The binder covered a largely helical surface of the archaeal tRNA(fMet)-specific endonuclease VapC, where exposed hydrophobic side chains lay among basic and acidic ones. It was a 116-residue nanobody, and it reached this surface mainly through its third complementarity-determining region (CDR3). None of the binders described here was made or assayed, and both their structures and their binding are predictions.

Target sequence: MIFVDTNVFYSVLVKTEFSLAARNIIMMPSKLATSATVLNELVFISLRKLCKERYGTKSYTEFRKIIASKGYEPFRDDMDLIFKLIEERDIIVLPVNNDLEDWKKVMIMYKLLPNDAMIVSTCLLHEIKEIATFDNDFIRVEPLKRISIIASLAISKIASVNIFNLNACVFA

Starting binder sequence: EVQLVESGGGLVQPGRSLTLSCAASGFTVSSGSMGWYRQAPGKQRELVAAIGGGSTLLADSVKGRFTISRDNAKNSIYLQMNSLRPEDTALYYCAAFDFPRIQRYWGQGTQVTVSS

Residues are numbered sequentially along each chain, not by an antibody scheme. In the starting model, CDR1 and CDR2 rested on target Met27 and Pro29, while CDR3 spanned the surface from target Val12 and Arg23 to the stretch between Lys84 and Asp90. Each trial introduced mutations into the template, meaning the best design up to that point.

## Trial 1: Ser33→Gln

Carrying Ser33→Gln, the nanobody was predicted to bind far more weakly than the template. The small CDR1 serine had rested against target Met27, and with glutamine no reliable binding mode emerged. The longer polar side chain may not have fitted so close to the methionine.

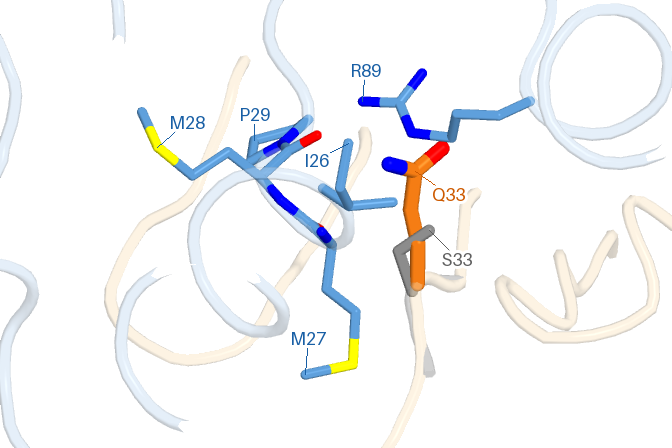
Ser33→Gln overlaid on the template's pose, with the old side chain in gray, the new one in orange and target residues, including Met27 and Pro29, in blue. These views use one predicted model apiece and draw its polar contacts as dashes; the text counts only contacts that most of the models share.

## Trial 2: Phe99→Gln

Toward VapC, the Phe99→Gln variant was modelled as a much worse binder than the template. In CDR3, Phe99 had lain against target Val12, Arg23, Met27, Ile158 and Ile163, a mostly nonpolar patch. The variant could not be placed with confidence, probably because an amide is a poor substitute for an aromatic ring on such a surface.

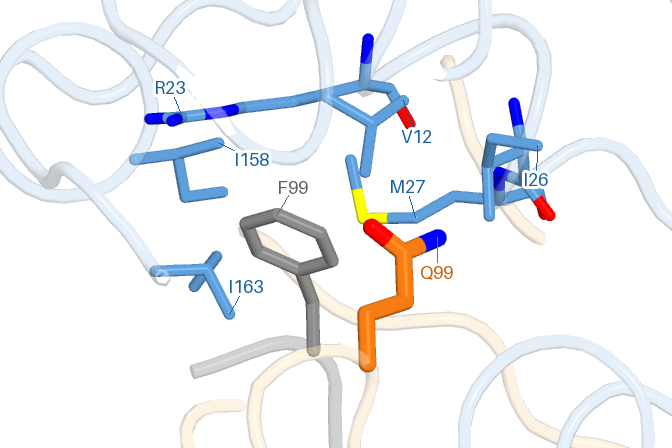
Phe99→Gln on the template's pose, among target Val12, Arg23, Met27, Ile158 and Ile163.

## Trial 3: Arg101→Asp

After Arg101→Asp, predicted binding was sharply reduced. This CDR3 arginine had hydrogen-bonded to target Lys84 through its backbone, which aspartate could in principle also do, yet the variant's position became uncertain. That contact did not explain the loss, although a negative charge near target Glu88 may have been unfavorable.

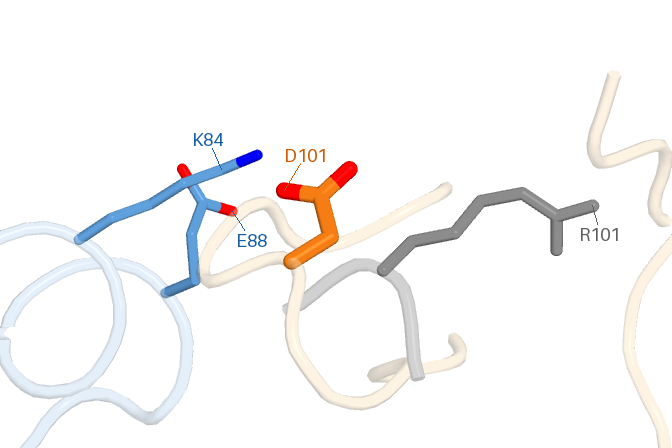
Arg101→Asp on the template's pose, beside target Lys84 and Glu88.

## Trial 4: Ile102→Gln

With Ile102→Gln, the nanobody was expected to be a much weaker binder than the template. Ile102 of CDR3 had combined a backbone hydrogen bond to target Lys84 with packing against Lys84, Leu85 and Ile163. No convincing complex was obtained with glutamine, which suggested that the site needed a nonpolar side chain as well as the backbone bond.

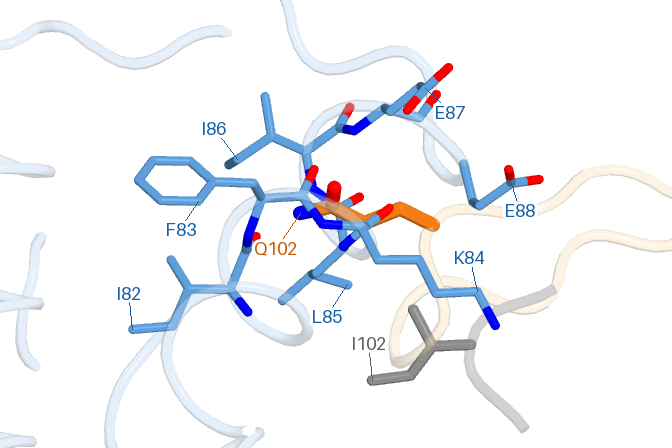
Ile102→Gln on the template's pose, along the target segment from Ile82 to Glu88.

## Trial 5: Phe99→Lys

The Phe99→Lys variant was computed to be a far worse binder of VapC than the template, and it had no well-defined position on the target. Lysine would have brought a charge into the nonpolar patch that the ring had covered, next to the like charge of target Arg23. As with glutamine, lost hydrophobic contact was a likely cause.

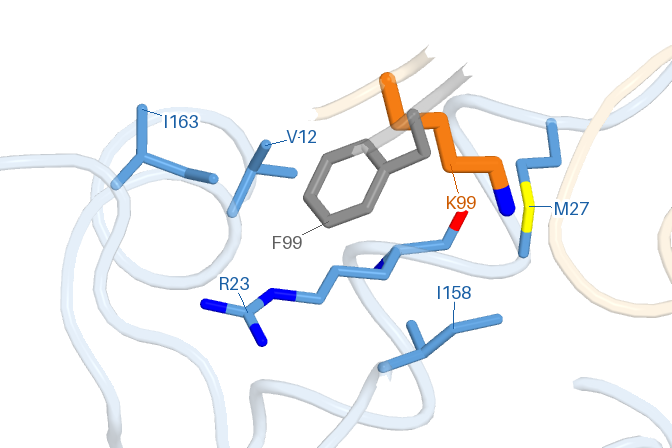
Phe99→Lys on the template's pose, with target Val12, Arg23, Met27, Ile158 and Ile163.

## Trial 6: Phe97→His

Binding after Phe97→His was predicted to fall steeply. Phe97, near the start of CDR3, had leaned on target Glu88 and Arg89, whose charged tips sit on nonpolar stems. Histidine left the complex unresolved, perhaps because its smaller, more polar ring covered those stems less well.

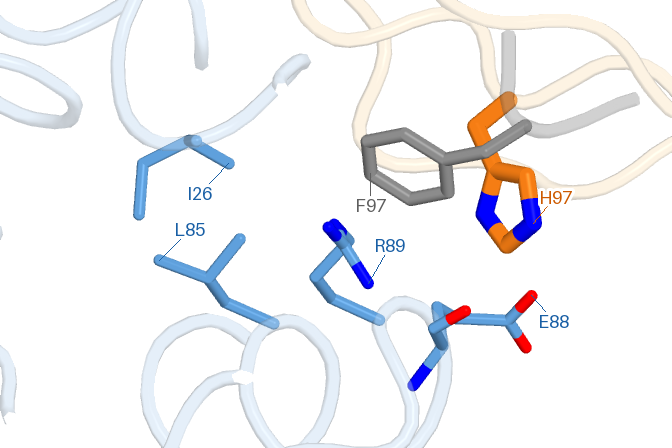
Phe97→His near target Ile26, Leu85, Glu88 and Arg89.

## Trial 7: Phe97→Pro

Carrying Phe97→Pro, the nanobody bound far more weakly than the template in the prediction. Proline removed the ring that had met target Glu88 and Arg89, and no dependable placement was found. It may also have distorted the loop, but the histidine result suggested that losing the phenyl ring was damaging enough.

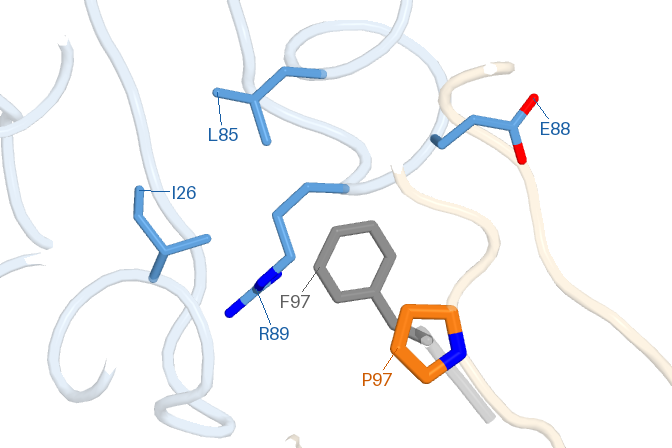
Phe97→Pro on the template's pose, near target Ile26, Leu85, Glu88 and Arg89.

## Trial 8: Arg101→Glu

Toward the target, the Arg101→Glu variant was predicted to be a worse binder than the template, which therefore remained the starting design. The backbone hydrogen bond to target Lys84 survived, so the contacts offered no direct explanation. Both acidic replacements had now fared poorly, consistent with an electrostatic penalty that the longer glutamate might partly escape.

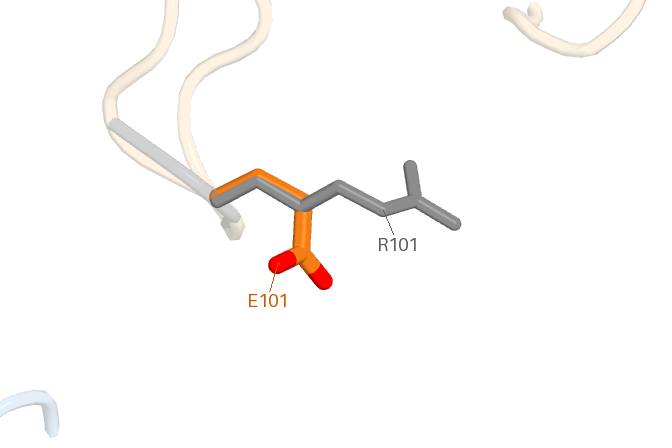
Arg101→Glu, with no target residue near enough to be drawn.

## Trial 9: Pro100→Asp

After Pro100→Asp, computed binding improved, and the variant became the template. The CDR3 proline had only grazed target Ile163, whereas aspartate formed a salt bridge with target Arg23. Binder Phe99 also gained contact with target Ile26. A negative charge, unfavorable one residue along, probably helped here because it had a positive partner, though release of the proline's constraint may have contributed.

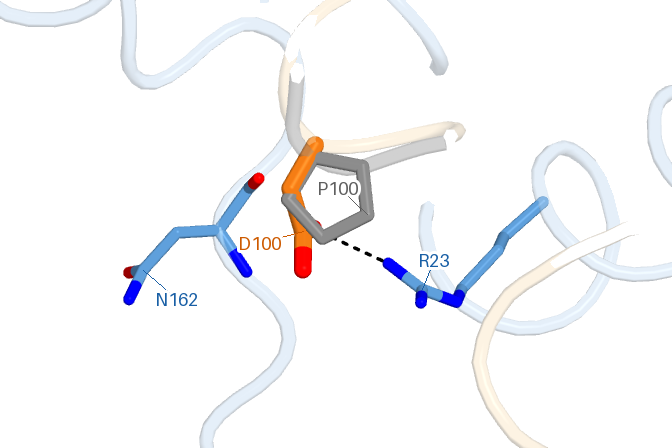
Pro100→Asp with target Arg23 and Asn162.

## Trial 10: Arg104→Gly

With Arg104→Gly, the nanobody was modelled as a much weaker binder than the new template. Arg104, late in CDR3, had formed backbone-mediated hydrogen bonds with target Glu88 and a salt bridge with target Asp90. The variant could not be reliably positioned. Glycine both removed the side chain and loosened the backbone, and this trial could not separate those effects.

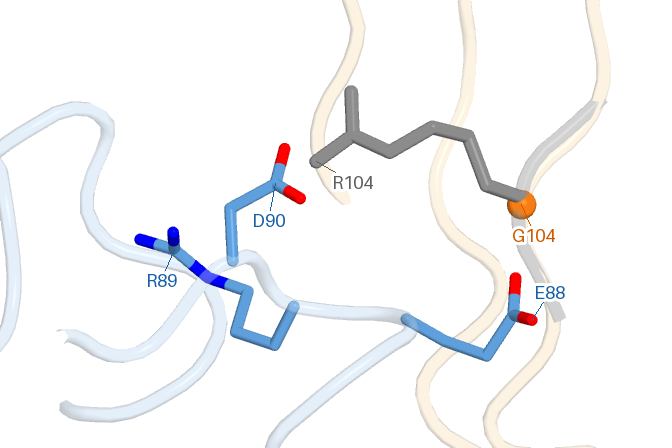
Arg104→Gly on the template's pose, beside target Glu88, Arg89 and Asp90.

## Trial 11: Phe99→Glu/Arg104→Tyr

The Phe99→Glu/Arg104→Tyr variant was predicted to bind VapC far worse than the template and yielded no credible complex. Phe99 had covered target Val12, Arg23, Ile26 and Met27, while Arg104 had engaged target Glu88 and Asp90. Neither mutation was isolated, although a carboxylate on the nonpolar patch fitted the earlier losses at position 99.

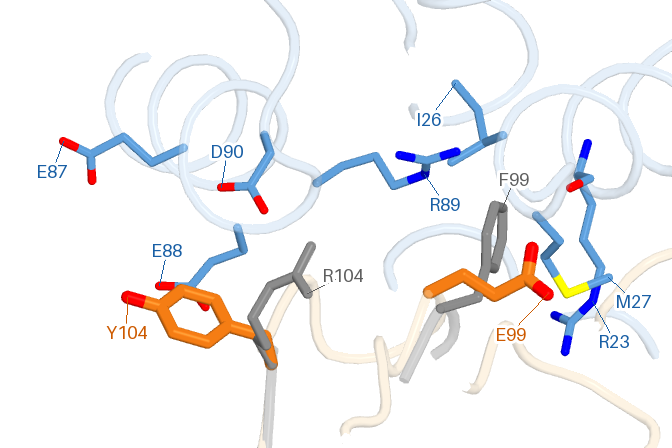
Phe99→Glu/Arg104→Tyr on the template's pose, with target Arg23, Ile26, Met27, Glu88 and Asp90.

## Trial 12: Ile102→Asp

Modelled binding after Ile102→Asp was greatly reduced. The isoleucine had still been seated against target Lys84 and Leu85, and without it the binding mode was uncertain. Any attraction to Lys84 apparently failed to repay the lost nonpolar contact, in keeping with the glutamine result at this position.

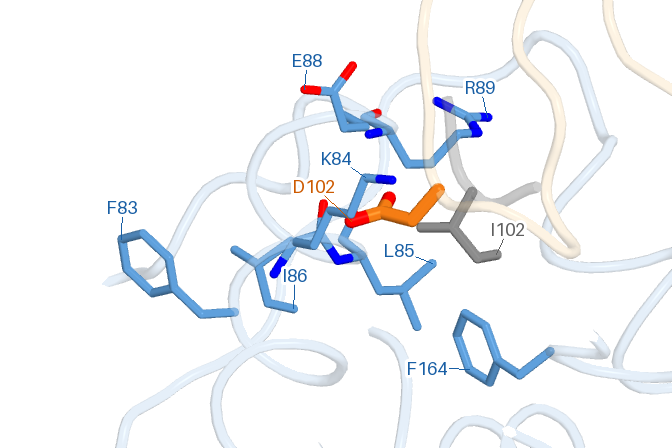
Ile102→Asp on the template's pose, near target Lys84, Leu85, Glu88 and Phe164.

## Trial 13: Phe97→Trp/Arg101→Tyr

Carrying Phe97→Trp/Arg101→Tyr, the nanobody was expected to bind far more weakly than the template. Phe97 had contacted target Ile26, Glu88 and Arg89, and the backbone of Arg101 had bonded to target Lys84, but the variant found no clear position. Tryptophan may have been too bulky, or the positive charge may have been missed; the paired mutations left this open.

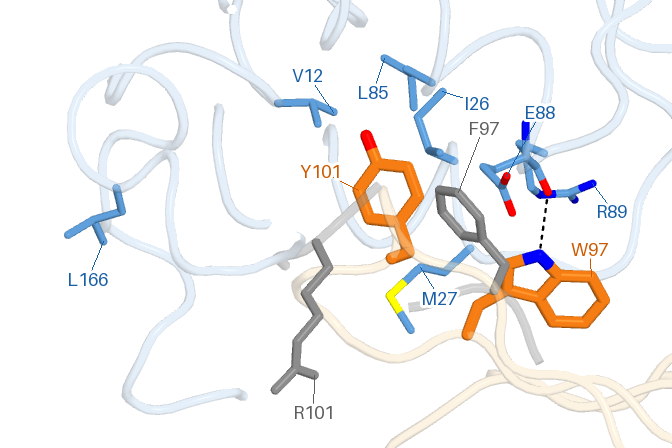
Phe97→Trp/Arg101→Tyr with target Ile26, Met27, Leu85, Glu88 and Arg89.

## Trial 14: Gly52→Thr

Toward VapC, the Gly52→Thr variant was computed to be a better binder than the template, and replaced it. The CDR2 glycine had merely brushed target Met27, Met28 and Pro29. Threonine instead lay against target Arg23 and Asn24 and made a backbone hydrogen bond to Asn24. A small branched side chain plausibly supplied contact that glycine could not, but the nanobody also sat differently on the target, so the gain may not have been purely local.

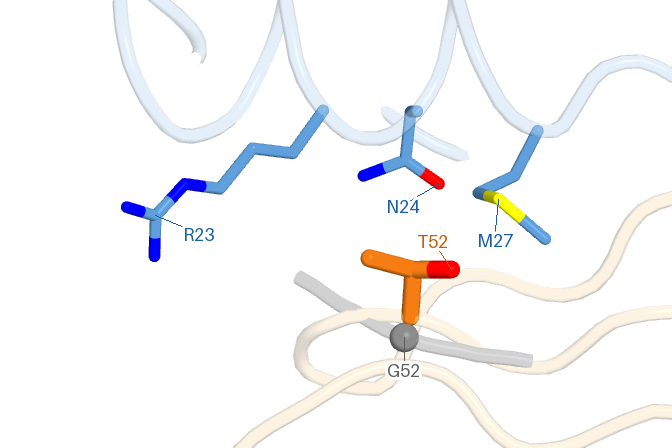
Gly52→Thr with the earlier binder overlaid on the new pose, beside target Arg23, Asn24 and Met27.

## Trial 15: Ser55→Thr/Arg104→Leu

After Ser55→Thr/Arg104→Leu, predicted binding improved, and both mutations passed into the template. In CDR2, Ser55 had only skimmed target Asn24, Ser152 and Leu153, whereas threonine, with its extra methyl group, settled against Asn24. Leu104 gave up the salt bridge to target Asp90 but still lay against Glu88, with a backbone hydrogen bond to it. It also removed a positive charge that had sat close to target Arg89. Elsewhere, binder Phe97 gained contact with target Arg89, and binder Phe99 lost contact with target Ile26.

Closer CDR2 packing and relief of repulsion were both plausible causes, and neither mutation could be credited alone. The salt bridge was nevertheless dispensable in this pose, so the earlier glycine may have suffered from its flexibility or lack of bulk.

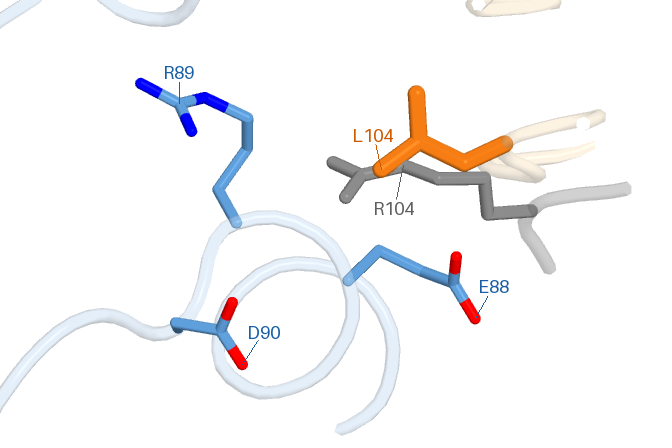
Arg104→Leu beside target Glu88, Arg89 and Asp90.

## Trial 16: Gly54→Tyr/Phe99→Asp

With Gly54→Tyr/Phe99→Asp, the nanobody was predicted to be a far weaker binder than the template. Gly54 of CDR2 had scarcely reached target Leu153, while Phe99 had rested on target Val12 and Arg23. The variant gave no trustworthy arrangement. Loss of the Phe99 ring was the likelier cause given the earlier trials, although a clash from the tyrosine could not be excluded.

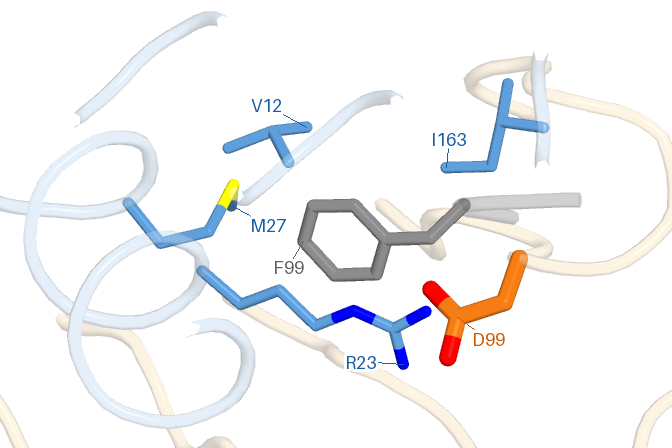
Phe99→Asp on the template's pose, with target Val12, Arg23, Met27 and Ile163.

## Trial 17: Leu58→Ile

The Leu58→Ile variant was modelled as about as good a binder as the template, and was not retained. Both isomers made only glancing contact from CDR2 to target Pro29, so their branching probably mattered little. Binder Ala59 gained contact with that proline, without evident benefit.

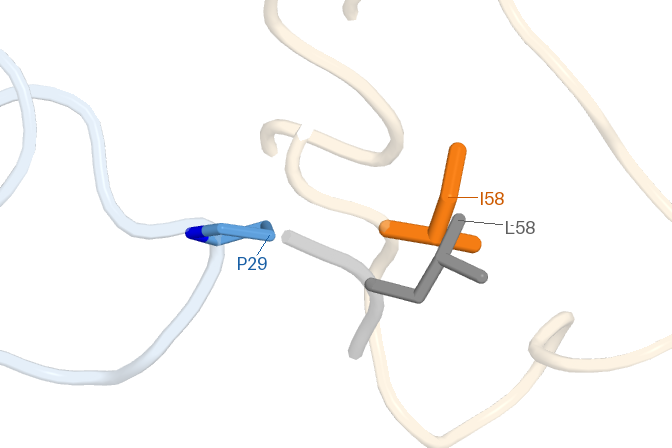
Leu58→Ile near target Pro29.

## The resulting interface

The best design came from trial 15 and carried Gly52→Thr/Ser55→Thr/Pro100→Asp/Arg104→Leu. It was predicted to bind far better than the starting nanobody, with a confidently modelled interface.

Final binder sequence: EVQLVESGGGLVQPGRSLTLSCAASGFTVSSGSMGWYRQAPGKQRELVAAITGGTTLLADSVKGRFTISRDNAKNSIYLQMNSLRPEDTALYYCAAFDFDRIQLYWGQGTQVTVSS

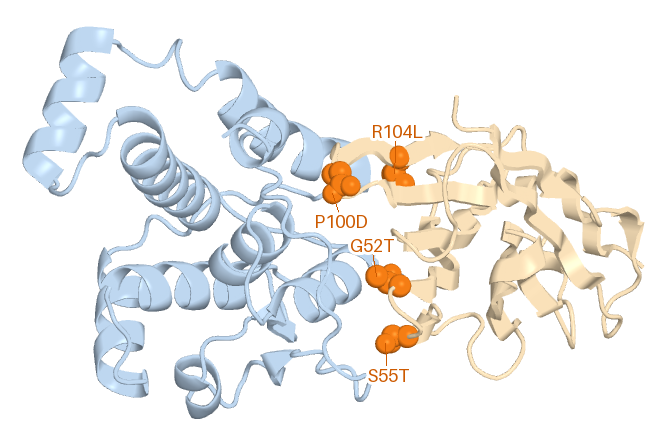
The whole final complex, with the target in pale blue, the binder in pale orange and the side chains that differ from the start as orange spheres.

The predictions favored a binder with a hydrophobic CDR3 at the center of its interface. Phe97 lay on target Met27 and Arg89, Phe99 on target Val12 and Arg23, and Ile102 among target Leu13, Leu81, Lys84 and Leu85. Hydrogen bonds held the loop alongside, running from the backbones of binder Arg101 and Ile102 and from Gln103 to target Lys84, and from the backbone of binder Leu104 to target Glu88. Binder Ser33, Leu47, Ala50 and Leu57 covered the target from Met27 to Pro29, and framework Tyr37 hydrogen-bonded to target Arg89.

Around this center, the predictions favored threonine at binder position 52, facing target Arg23 and Asn24, and the pairing of threonine at 55 with leucine at 104. They also preferred aspartate to proline at 100, although its salbridge to target Arg23 was not among the final contacts. They argued against polar or charged replacements for Phe99 and Ile102, histidine or proline at 97, acidic residues at 101, glutamine in place of the small Ser33, and glycine at 104.